Student: How does an antibody hold a site where a long, strongly acidic loop runs between patches of hydrophobic side chains? Carboxylates need partners when they leave water, while greasy surfaces need cover. The target is a Rho termination factor N-terminal domain-containing protein from Acinetobacter.

Target sequence: MKTTVVIALTSAVVIEGEIRKKGDEVEVSHALAQDLLRRGRGTLVEGDAEDQEIDLATLTKAQLIDFALQEYELELDASLTKDKLIEAIQAAAEAE

Starting antibody Fv: VH: QVQLVQSGAEVKKPGSSVKVSCKASGYIFNLFPISWVRQAPGQGLEYLGYINLNNDRINYNDKFKGRVTITADKSTSTAYMELSSLRSEDTAVYYCARSGTLKGKIAVAVWGQGTMVTVSS VL: DVVMTQSPLSLPVTLGQPASISCRSSQSLDLEDGPTYLYWFQQRPGQSPRRLIYKVSNLDSGVPDRFSGSGSGTDFTLKISRVEAEDVGVYYCMQKLYRPRTFGQGTKLEIK

Predicted complex (target, then binder):
């Protein structure tokens, strides 16, 4: 099937009589894709894969300060805690 | 400032391979996916694939039947696209592009300047 | 592959007048409780493509509000309320629901 929706599974699911595991990418019909998404059993590989939220918590403080400046022209104080840096970046992102 | 700078134009013979580089600067390379798109002269856009540097997932357009290989060197902030078994119909401008999302808002897309690949005998 | 068909392929427009570009997909792009993954790109002469609109109707950052997008299912439209000289270029729709992503063939907007 050349016109399929691709879902990355977030939990084990039975598809066409076979158990598919968390992390598997499955090529499914539009209808089955809707069912899996409705049930919270996966994420779109094409639609949302590149649009996944960047996890700011994985960055160091130095990286957060660079990120704020580069992406939002926001100059942040290095004395702020990591949590405060993240809050400031998130606030700037919302204002955009 | 966020930039994607691509390698220079190439002229290739049918049957050979080409590897186009895309050097990123001005942002944290590992946070954003890099996509590859091409445009034949006088034609529209065609998607090749992407690499998600955040989770190392790679996706290809099956049309190219394994002829496309997308890689990246995180230490140099450079993504690569290699197209093998070149044919005259592979003559195109090849683009890399960055996108992503923060808090559900799509980050500004940034495109490289394009790399002309000409395949002729 | 999902085929994206644009109309018209060539669109001469008088400065200051509206323009409308149609995009039709061979398969529905709708999800019941999710976004519709239909995108619009602009490519000015000699430049790289630029994303204008994401998910049908959302303007990308820095895109003038004279641009708008609409549609659902298989039928989508890009409108420019008042065409300016800087709008000259080729416009592409793209779907991002089905693998692989596919673009329309393009609509060349020109000033008469």
């Amino acid at each position: 099937m050349k016109t399929t929706v691709v879902i990355a599974l977030t939990s084990a699911v039975v598809i066409e009589g076979e158990i598919r595991k968390k992390g598997d990418e499955v090529e499914v019909s539009h209808a089955l894709a809707q069912d899996l998404l409705r049930r919270g059993r996966g994420t779109l590989v094409e639609g949302d894969a590149e649009d996944q939220e960047i996890d700011l918590a994985t960055l160091t403080k130095a990286q957060l300060i660079d990120f704020a400046l580069q992406e939002y022209e926001l100059e942040l104080d290095a004395s702020l805690t990591k949590d405060k840096l993240i809050e400031a970046i998130q606030a700037a992102a919302e204002a955009e | 400032q966020v930039q994607l700078v691509q390698s220079g134009a190439e002229v290739k013979k049918p049957g050979s391979s080409v590897k186009v580089s895309c050097k990123a600067s001005g942002y944290i390379f590992n946070l954003f996916p890099i996509s590859w798109v091409r445009q034949a002269p006088g034609q529209g856009l065609e998607y090749l694939g992407y690499i998600n540097l955040n989770n190392d997932r790679i996706n290809y357009n099956d049309k190219f039947k394994g002829r496309v290989t997308i890689t990246a060197d995180k230490s140099t902030s450079t993504a690569y696209m290699e197209l093998s078994s070149l044919r005259s119909e592979d003559t195109a401008v090849y683009y890399c592009a960055r996108s992503g999302t923060l808090k559900g808002k799509i980050a500004v897309a940034v495109w490289g300047q394009g790399t002309m690949v000409t395949v002729s005998s | 592959d999902v085929v994206m068909t644009q109309s018209p392929l060539s669109l001469p427009v008088t400065l200051g007048q509206p323009a409308s570009i149609s995009c039709r997909s061979s398969q529905s792009l709708d999800l019941e409780d999710g976004p519709t993954y239909l995108y619009w790109f602009q490519q000015r002469p000699g430049q790289s493509p630029r994303r204008l609109i994401y998910k049908v109707s959302n303007l990308d950052s820095g895109v003038p509000d004279r641009f708008s997008g609409s549609g659902s299912g298989t039928d989508f439209t890009l409108k420019i309320s008042r065409v300016e000289a800087e709008d000259v270029g080729v416009y592409y729709c793209m779907q991002k629901l089905y693998r692989p992503r596919t673009f329309g063939q393009g609509t060349k907007l020109e000033i008469k």

Tutor: Every structure and outcome here is computed, with no experiment to confirm it. H: and L: mark the antibody's heavy and light chains, and unprefixed residues belong to the target. Numbering is sequential along each chain. Each candidate is compared with the working design, the best so far.

Student: What happens with H:leucine 102 to phenylalanine?

Tutor: Predicted binding is about the same, so leucine stays. In CDR-H3, it lies against Leu56, Phe67, Tyr72 and Ala93 on the target's helices. The ring exchanges Phe67 for Ile89 and Gln90, apparently an even trade.

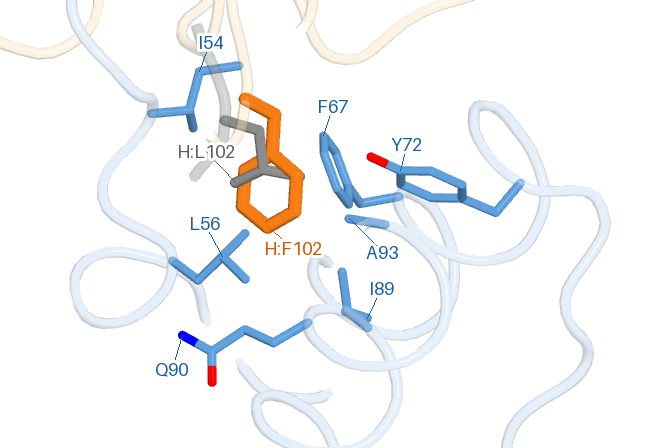
H:leucine 102 to phenylalanine near Phe67, Tyr72 and Ile89, with the old side chain gray, the new one orange and target residues blue. Here and below, any dashes link polar atoms that lie close in one sampled model; the text follows the consensus of the predictions, so the two can differ.

Student: And H:proline 33 to isoleucine with L:leucine 97 to valine?

Tutor: The pair is predicted to bind comparably and is not kept. H:Ile33 meets Glu50 as proline does. The shorter L:Val97 only grazes Val5 and Leu44, though L:Leu31 now reaches Leu44 and may compensate.

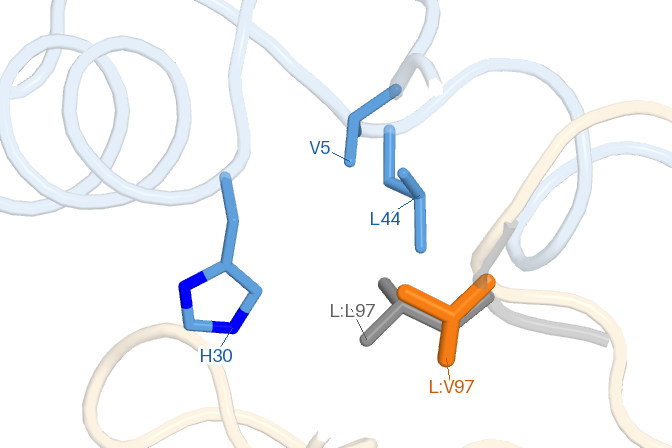
L:leucine 97 to valine, with Val5, His30 and Leu44.

Student: What about L:aspartate 30 to serine?

Tutor: Predicted binding holds level, and aspartate stays. Both residues hydrogen-bond to His30 through the CDR-L1 backbone, which probably makes the side chain secondary.

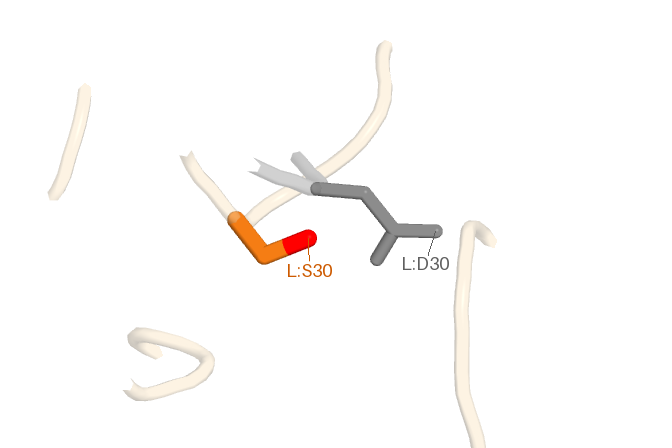
L:aspartate 30 to serine, with no target residue near enough to draw.

Student: How about H:proline 33 to alanine with H:asparagine 54 to glutamine?

Tutor: This candidate is predicted to bind better and becomes the working design. H:Ala33 still rests against Glu50. In CDR-H2, asparagine has no stable partner, whereas glutamine, one methylene longer, hydrogen-bonds to the backbone of Glu53 and Asp55. That reach may help, but neither edit is tested alone.

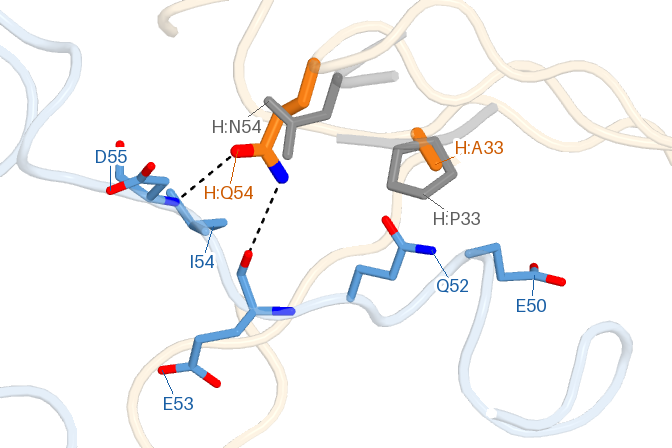
H:proline 33 to alanine and H:asparagine 54 to glutamine, with Glu50, Glu53 and Asp55.

Student: And H:isoleucine 28 to asparagine with H:leucine 102 to histidine?

Tutor: It is predicted to bind about equally, so neither is adopted. H:Asn28 gives up isoleucine's packing against Gln63 and Phe67, and H:His102 leaves the hydrophobic patch. H:Ser99 gains a hydrogen bond to Glu50, but the contacts hardly explain why those losses cost so little.

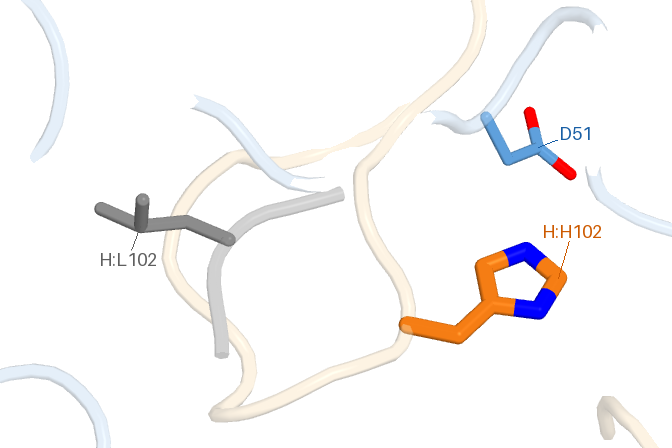
H:leucine 102 to histidine near Asp51, with the old binder laid onto the new pose.

Student: What does L:proline 100 to aspartate do?

Tutor: It is predicted to bind far better and is carried forward. The CDR-L3 proline has no lasting contact, and aspartate merely brushes Lys2. Elsewhere, H:Tyr47 gains a hydrogen bond to Glu50 and H:Tyr50 to Glu46, while L:Lys96 releases Gly47. Removing proline's backbone constraint may let the acidic loop settle differently against both chains.

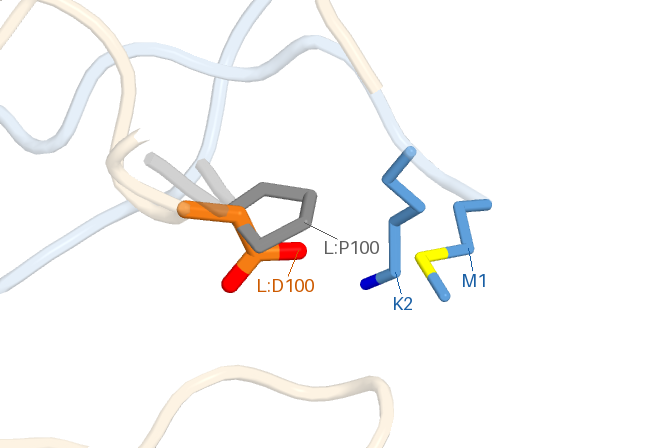
L:proline 100 to aspartate, with Met1 and Lys2.

Student: And H:threonine 101 to serine with H:leucine 102 to valine?

Tutor: Together they are predicted to bind better, and both join the working design. Serine keeps threonine's hydrogen bonds to the backbone of Asp51, Gln52 and Ile54, and also bonds to the backbone and side chain of Glu53. Valine retains only Phe67 and Ala93. Smaller residues may fit more closely along the loop, though the credit cannot be divided.

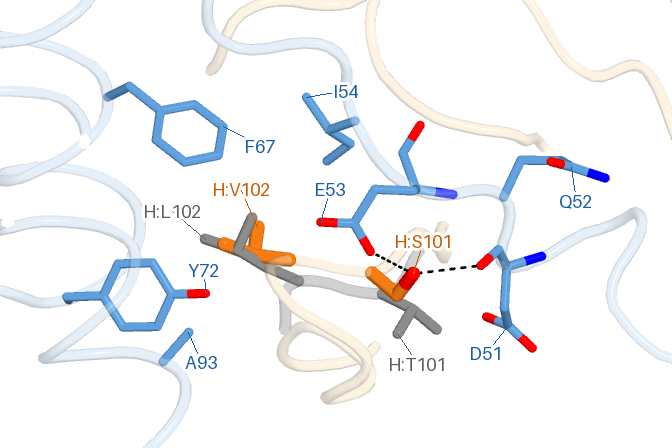
H:threonine 101 to serine and H:leucine 102 to valine, with Asp51, Glu53, Phe67 and Ala93.

Student: What about H:arginine 98 to tyrosine with L:tyrosine 37 to alanine?

Tutor: That pair is predicted to bind far worse and is dropped. Arginine forms a salt bridge with Glu71, while L:Tyr37 covers Leu44, Gly47 and Asp48 and hydrogen-bonds to Asp48. Neither replacement holds a contact. Each edit takes a partner from a carboxylate, so either could be responsible.

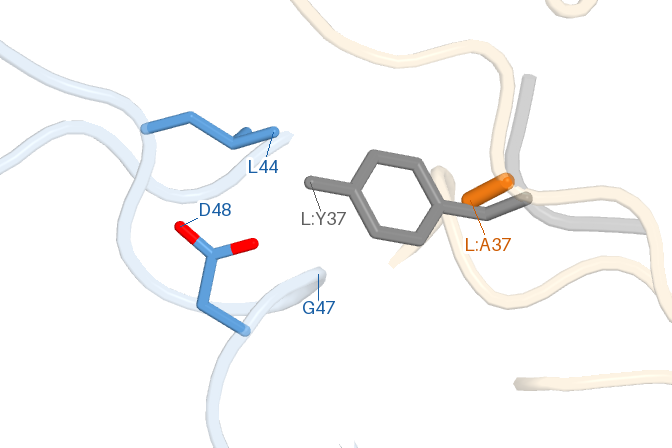
L:tyrosine 37 to alanine, with Leu44, Gly47 and Asp48.

Student: How does L:lysine 96 to asparagine fare?

Tutor: It is predicted to bind far worse, so lysine stays. A salt bridge with Asp51 gives way to a hydrogen bond to the Asp48 backbone, and the heavy-chain tyrosines lose their bonds to Glu46 and Glu50. A neutral amide seems a poor substitute for positive charge amid so many acids.

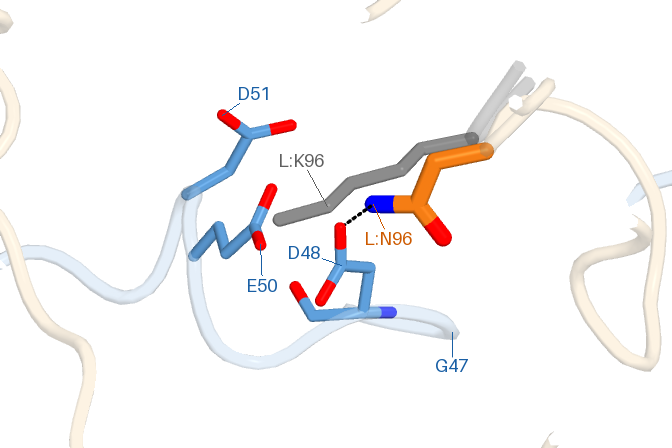
L:lysine 96 to asparagine, with Asp48, Glu50 and Asp51.

Student: And L:tyrosine 37 to glutamate with L:arginine 99 to serine?

Tutor: This candidate is predicted to bind far worse and is set aside. Glutamate loses tyrosine's contacts and may be repelled by Asp48. Serine loses arginine's salt bridge with Glu27, packing against Val6 and backbone pairing with Thr4. Both replacements of L:Tyr37 accompany large losses, but neither isolates it.

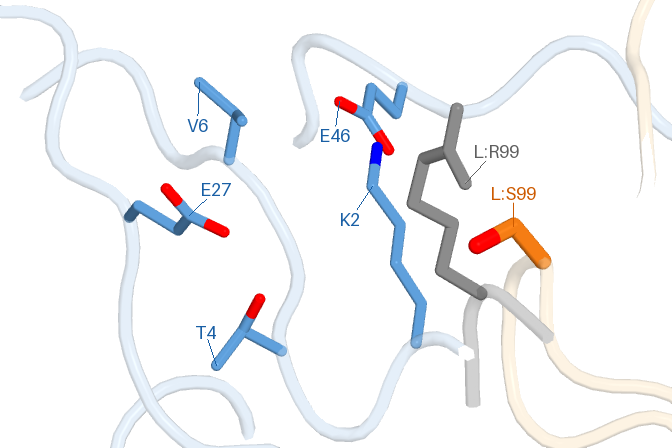
L:arginine 99 to serine, with Thr4, Val6 and Glu27.

Student: What happens with L:glycine 34 to arginine?

Tutor: Predicted binding barely moves, and glycine remains. Arginine reaches Leu37 from a previously unengaged position, but L:Glu32 stops packing against Leu37 and Arg38. The changes may cancel.

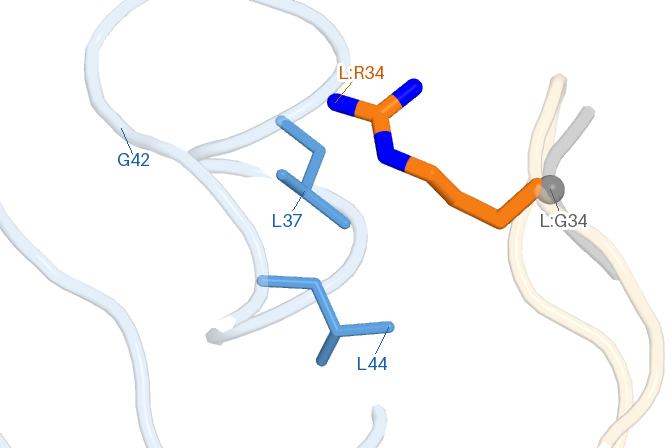
L:glycine 34 to arginine, with Leu37, Gly42 and Leu44.

Student: And H:serine 101 to tyrosine with L:tyrosine 98 to phenylalanine?

Tutor: The pair is predicted to bind far worse and is not kept. L:Phe98 preserves the contacts with Thr3, Thr4, Val5 and His30. H:Tyr101 lies against Asp51 and Glu53, but of serine's hydrogen bonds only the one to Ile54 survives. That points toward the bulky heavy-chain ring without proving it responsible.

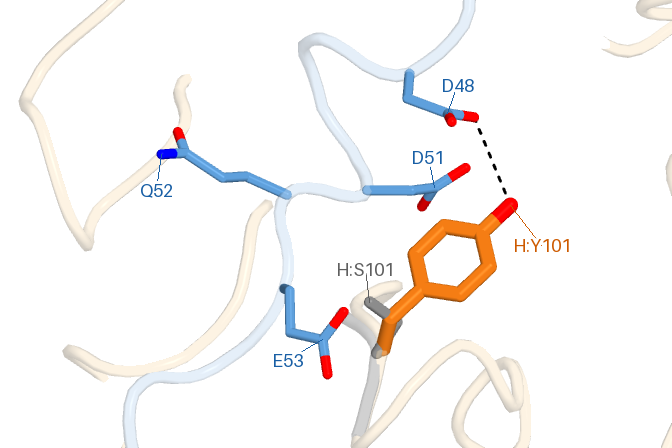
H:serine 101 to tyrosine, with Asp51, Gln52 and Glu53.

Student: How about L:leucine 31 to isoleucine?

Tutor: It is predicted to bind much the same, so leucine stays. Isoleucine loses His30 and Ala33 but still covers Gln34, Leu37 and Leu44, which appears sufficient.

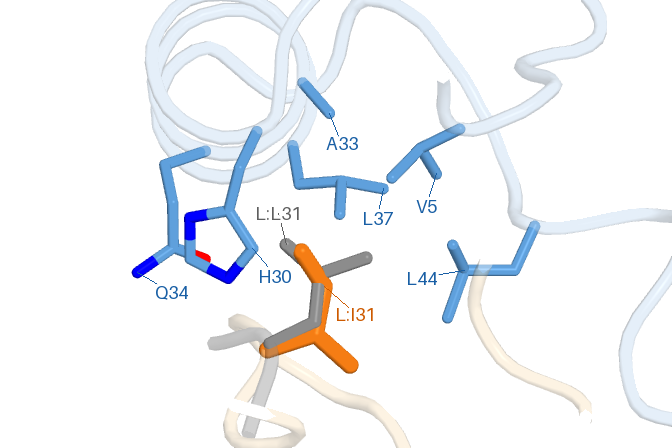
L:leucine 31 to isoleucine, with His30, Gln34, Leu37 and Leu44.

Student: What about H:alanine 33 to asparagine with H:glycine 100 to leucine?

Tutor: These are predicted to bind far worse, and both are dropped. Asparagine keeps Glu50 and adds a hydrogen bond to the Ala49 backbone. Glycine skims the acidic loop, whereas leucine meets Phe67 and Glu71. H:Phe32 loses Ile54 and Phe67, which suggests crowding by leucine, although asparagine may contribute.

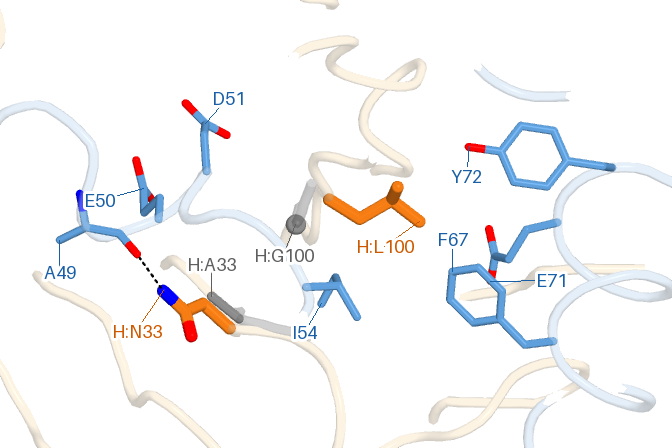
H:alanine 33 to asparagine and H:glycine 100 to leucine, with Ala49, Glu50, Phe67 and Glu71.

Student: And H:valine 102 to leucine with L:leucine 31 to proline?

Tutor: This candidate is predicted to bind worse, so the working design stands. H:Leu102 regains Leu56 and Tyr72, but L:Pro31 surrenders leucine's packing and only brushes Gln34. Since H:102 accepts varied residues in other candidates, proline is the likelier cause.

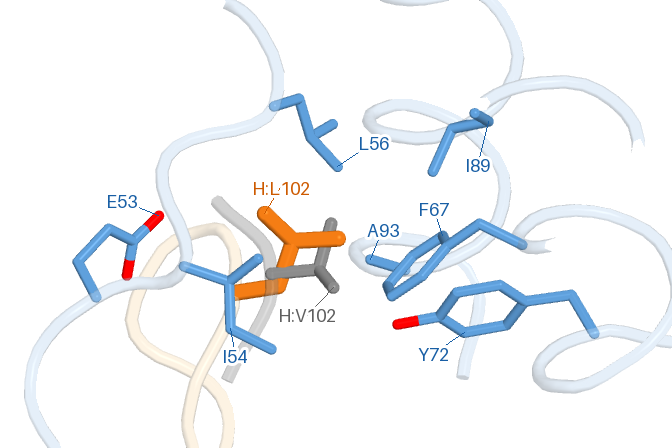
H:valine 102 to leucine, with Leu56, Phe67, Tyr72 and Ala93.

Student: How does H:valine 108 to lysine fare with L:aspartate 100 to asparagine?

Tutor: Predicted binding is essentially unchanged, and neither is adopted. H:108 stays marginal, grazing Gln70 and Glu71 instead of Glu96. L:Asn100 hydrogen-bonds to the Lys2 backbone. This suggests that the earlier gain at L:100 owes more to removing proline than to adding charge.

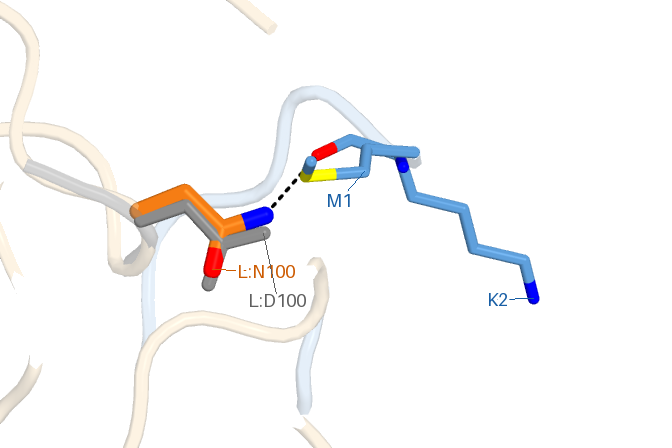
L:aspartate 100 to asparagine, with Met1 and Lys2.

Student: And H:valine 102 to isoleucine with H:isoleucine 106 to proline?

Tutor: It is predicted to bind about as well and is not kept. H:Ile102 adds Ile54, Leu56 and Gln90, while H:Pro106 loses Asp51 and H:Ser101 loses bonds to the loop backbone. Extra packing may offset the lost polar contacts.

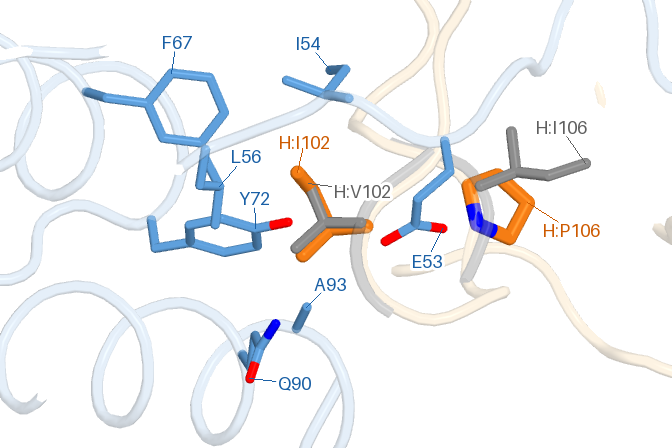
H:valine 102 to isoleucine and H:isoleucine 106 to proline, with Ile54, Leu56, Phe67 and Gln90.

Student: Which design ranks highest overall?

Tutor: The one carrying H:Ala33, H:Gln54, H:Ser101, H:Val102 and L:Asp100. It is predicted to bind far better than the start, with a confidently modelled interface.

Its sequence: VH: QVQLVQSGAEVKKPGSSVKVSCKASGYIFNLFAISWVRQAPGQGLEYLGYINLQNDRINYNDKFKGRVTITADKSTSTAYMELSSLRSEDTAVYYCARSGSVKGKIAVAVWGQGTMVTVSS VL: DVVMTQSPLSLPVTLGQPASISCRSSQSLDLEDGPTYLYWFQQRPGQSPRRLIYKVSNLDSGVPDRFSGSGSGTDFTLKISRVEAEDVGVYYCMQKLYRDRTFGQGTKLEIK

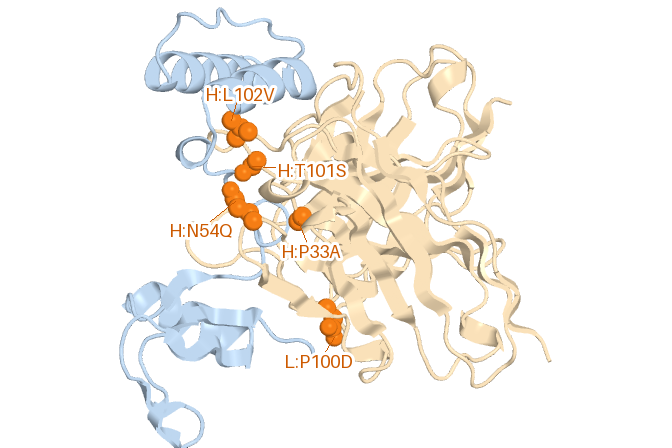
The whole complex, with the target pale blue, the binder pale orange and side chains that differ from the start as orange spheres.

Student: So what does this target want from a binder?

Tutor: The predictions favor positive charges and hydrogen-bond donors facing its acids. The clearest case is L:Lys96 at Asp51. Paired edits also support H:Arg98 at Glu71, L:Arg99 at Glu27 and L:Tyr37 at Asp48, while H:Tyr47 and H:Tyr50 supply modelled bonds to Glu50 and Glu46.

Along the target's loop, they favor small residues at H:100 and H:101 and glutamine's reach at H:54, again judging from pairs. L:100 suits aspartate or asparagine, and L:31 a branched hydrophobic side chain over Leu37 and Leu44. H:102 is permissive, and extra packing there brings no evident gain. The predictions argue against neutralizing the salt-bridging residues, replacing L:Tyr37 with something small or acidic, adding bulk at H:100 or H:101, and placing proline at L:31 or L:100.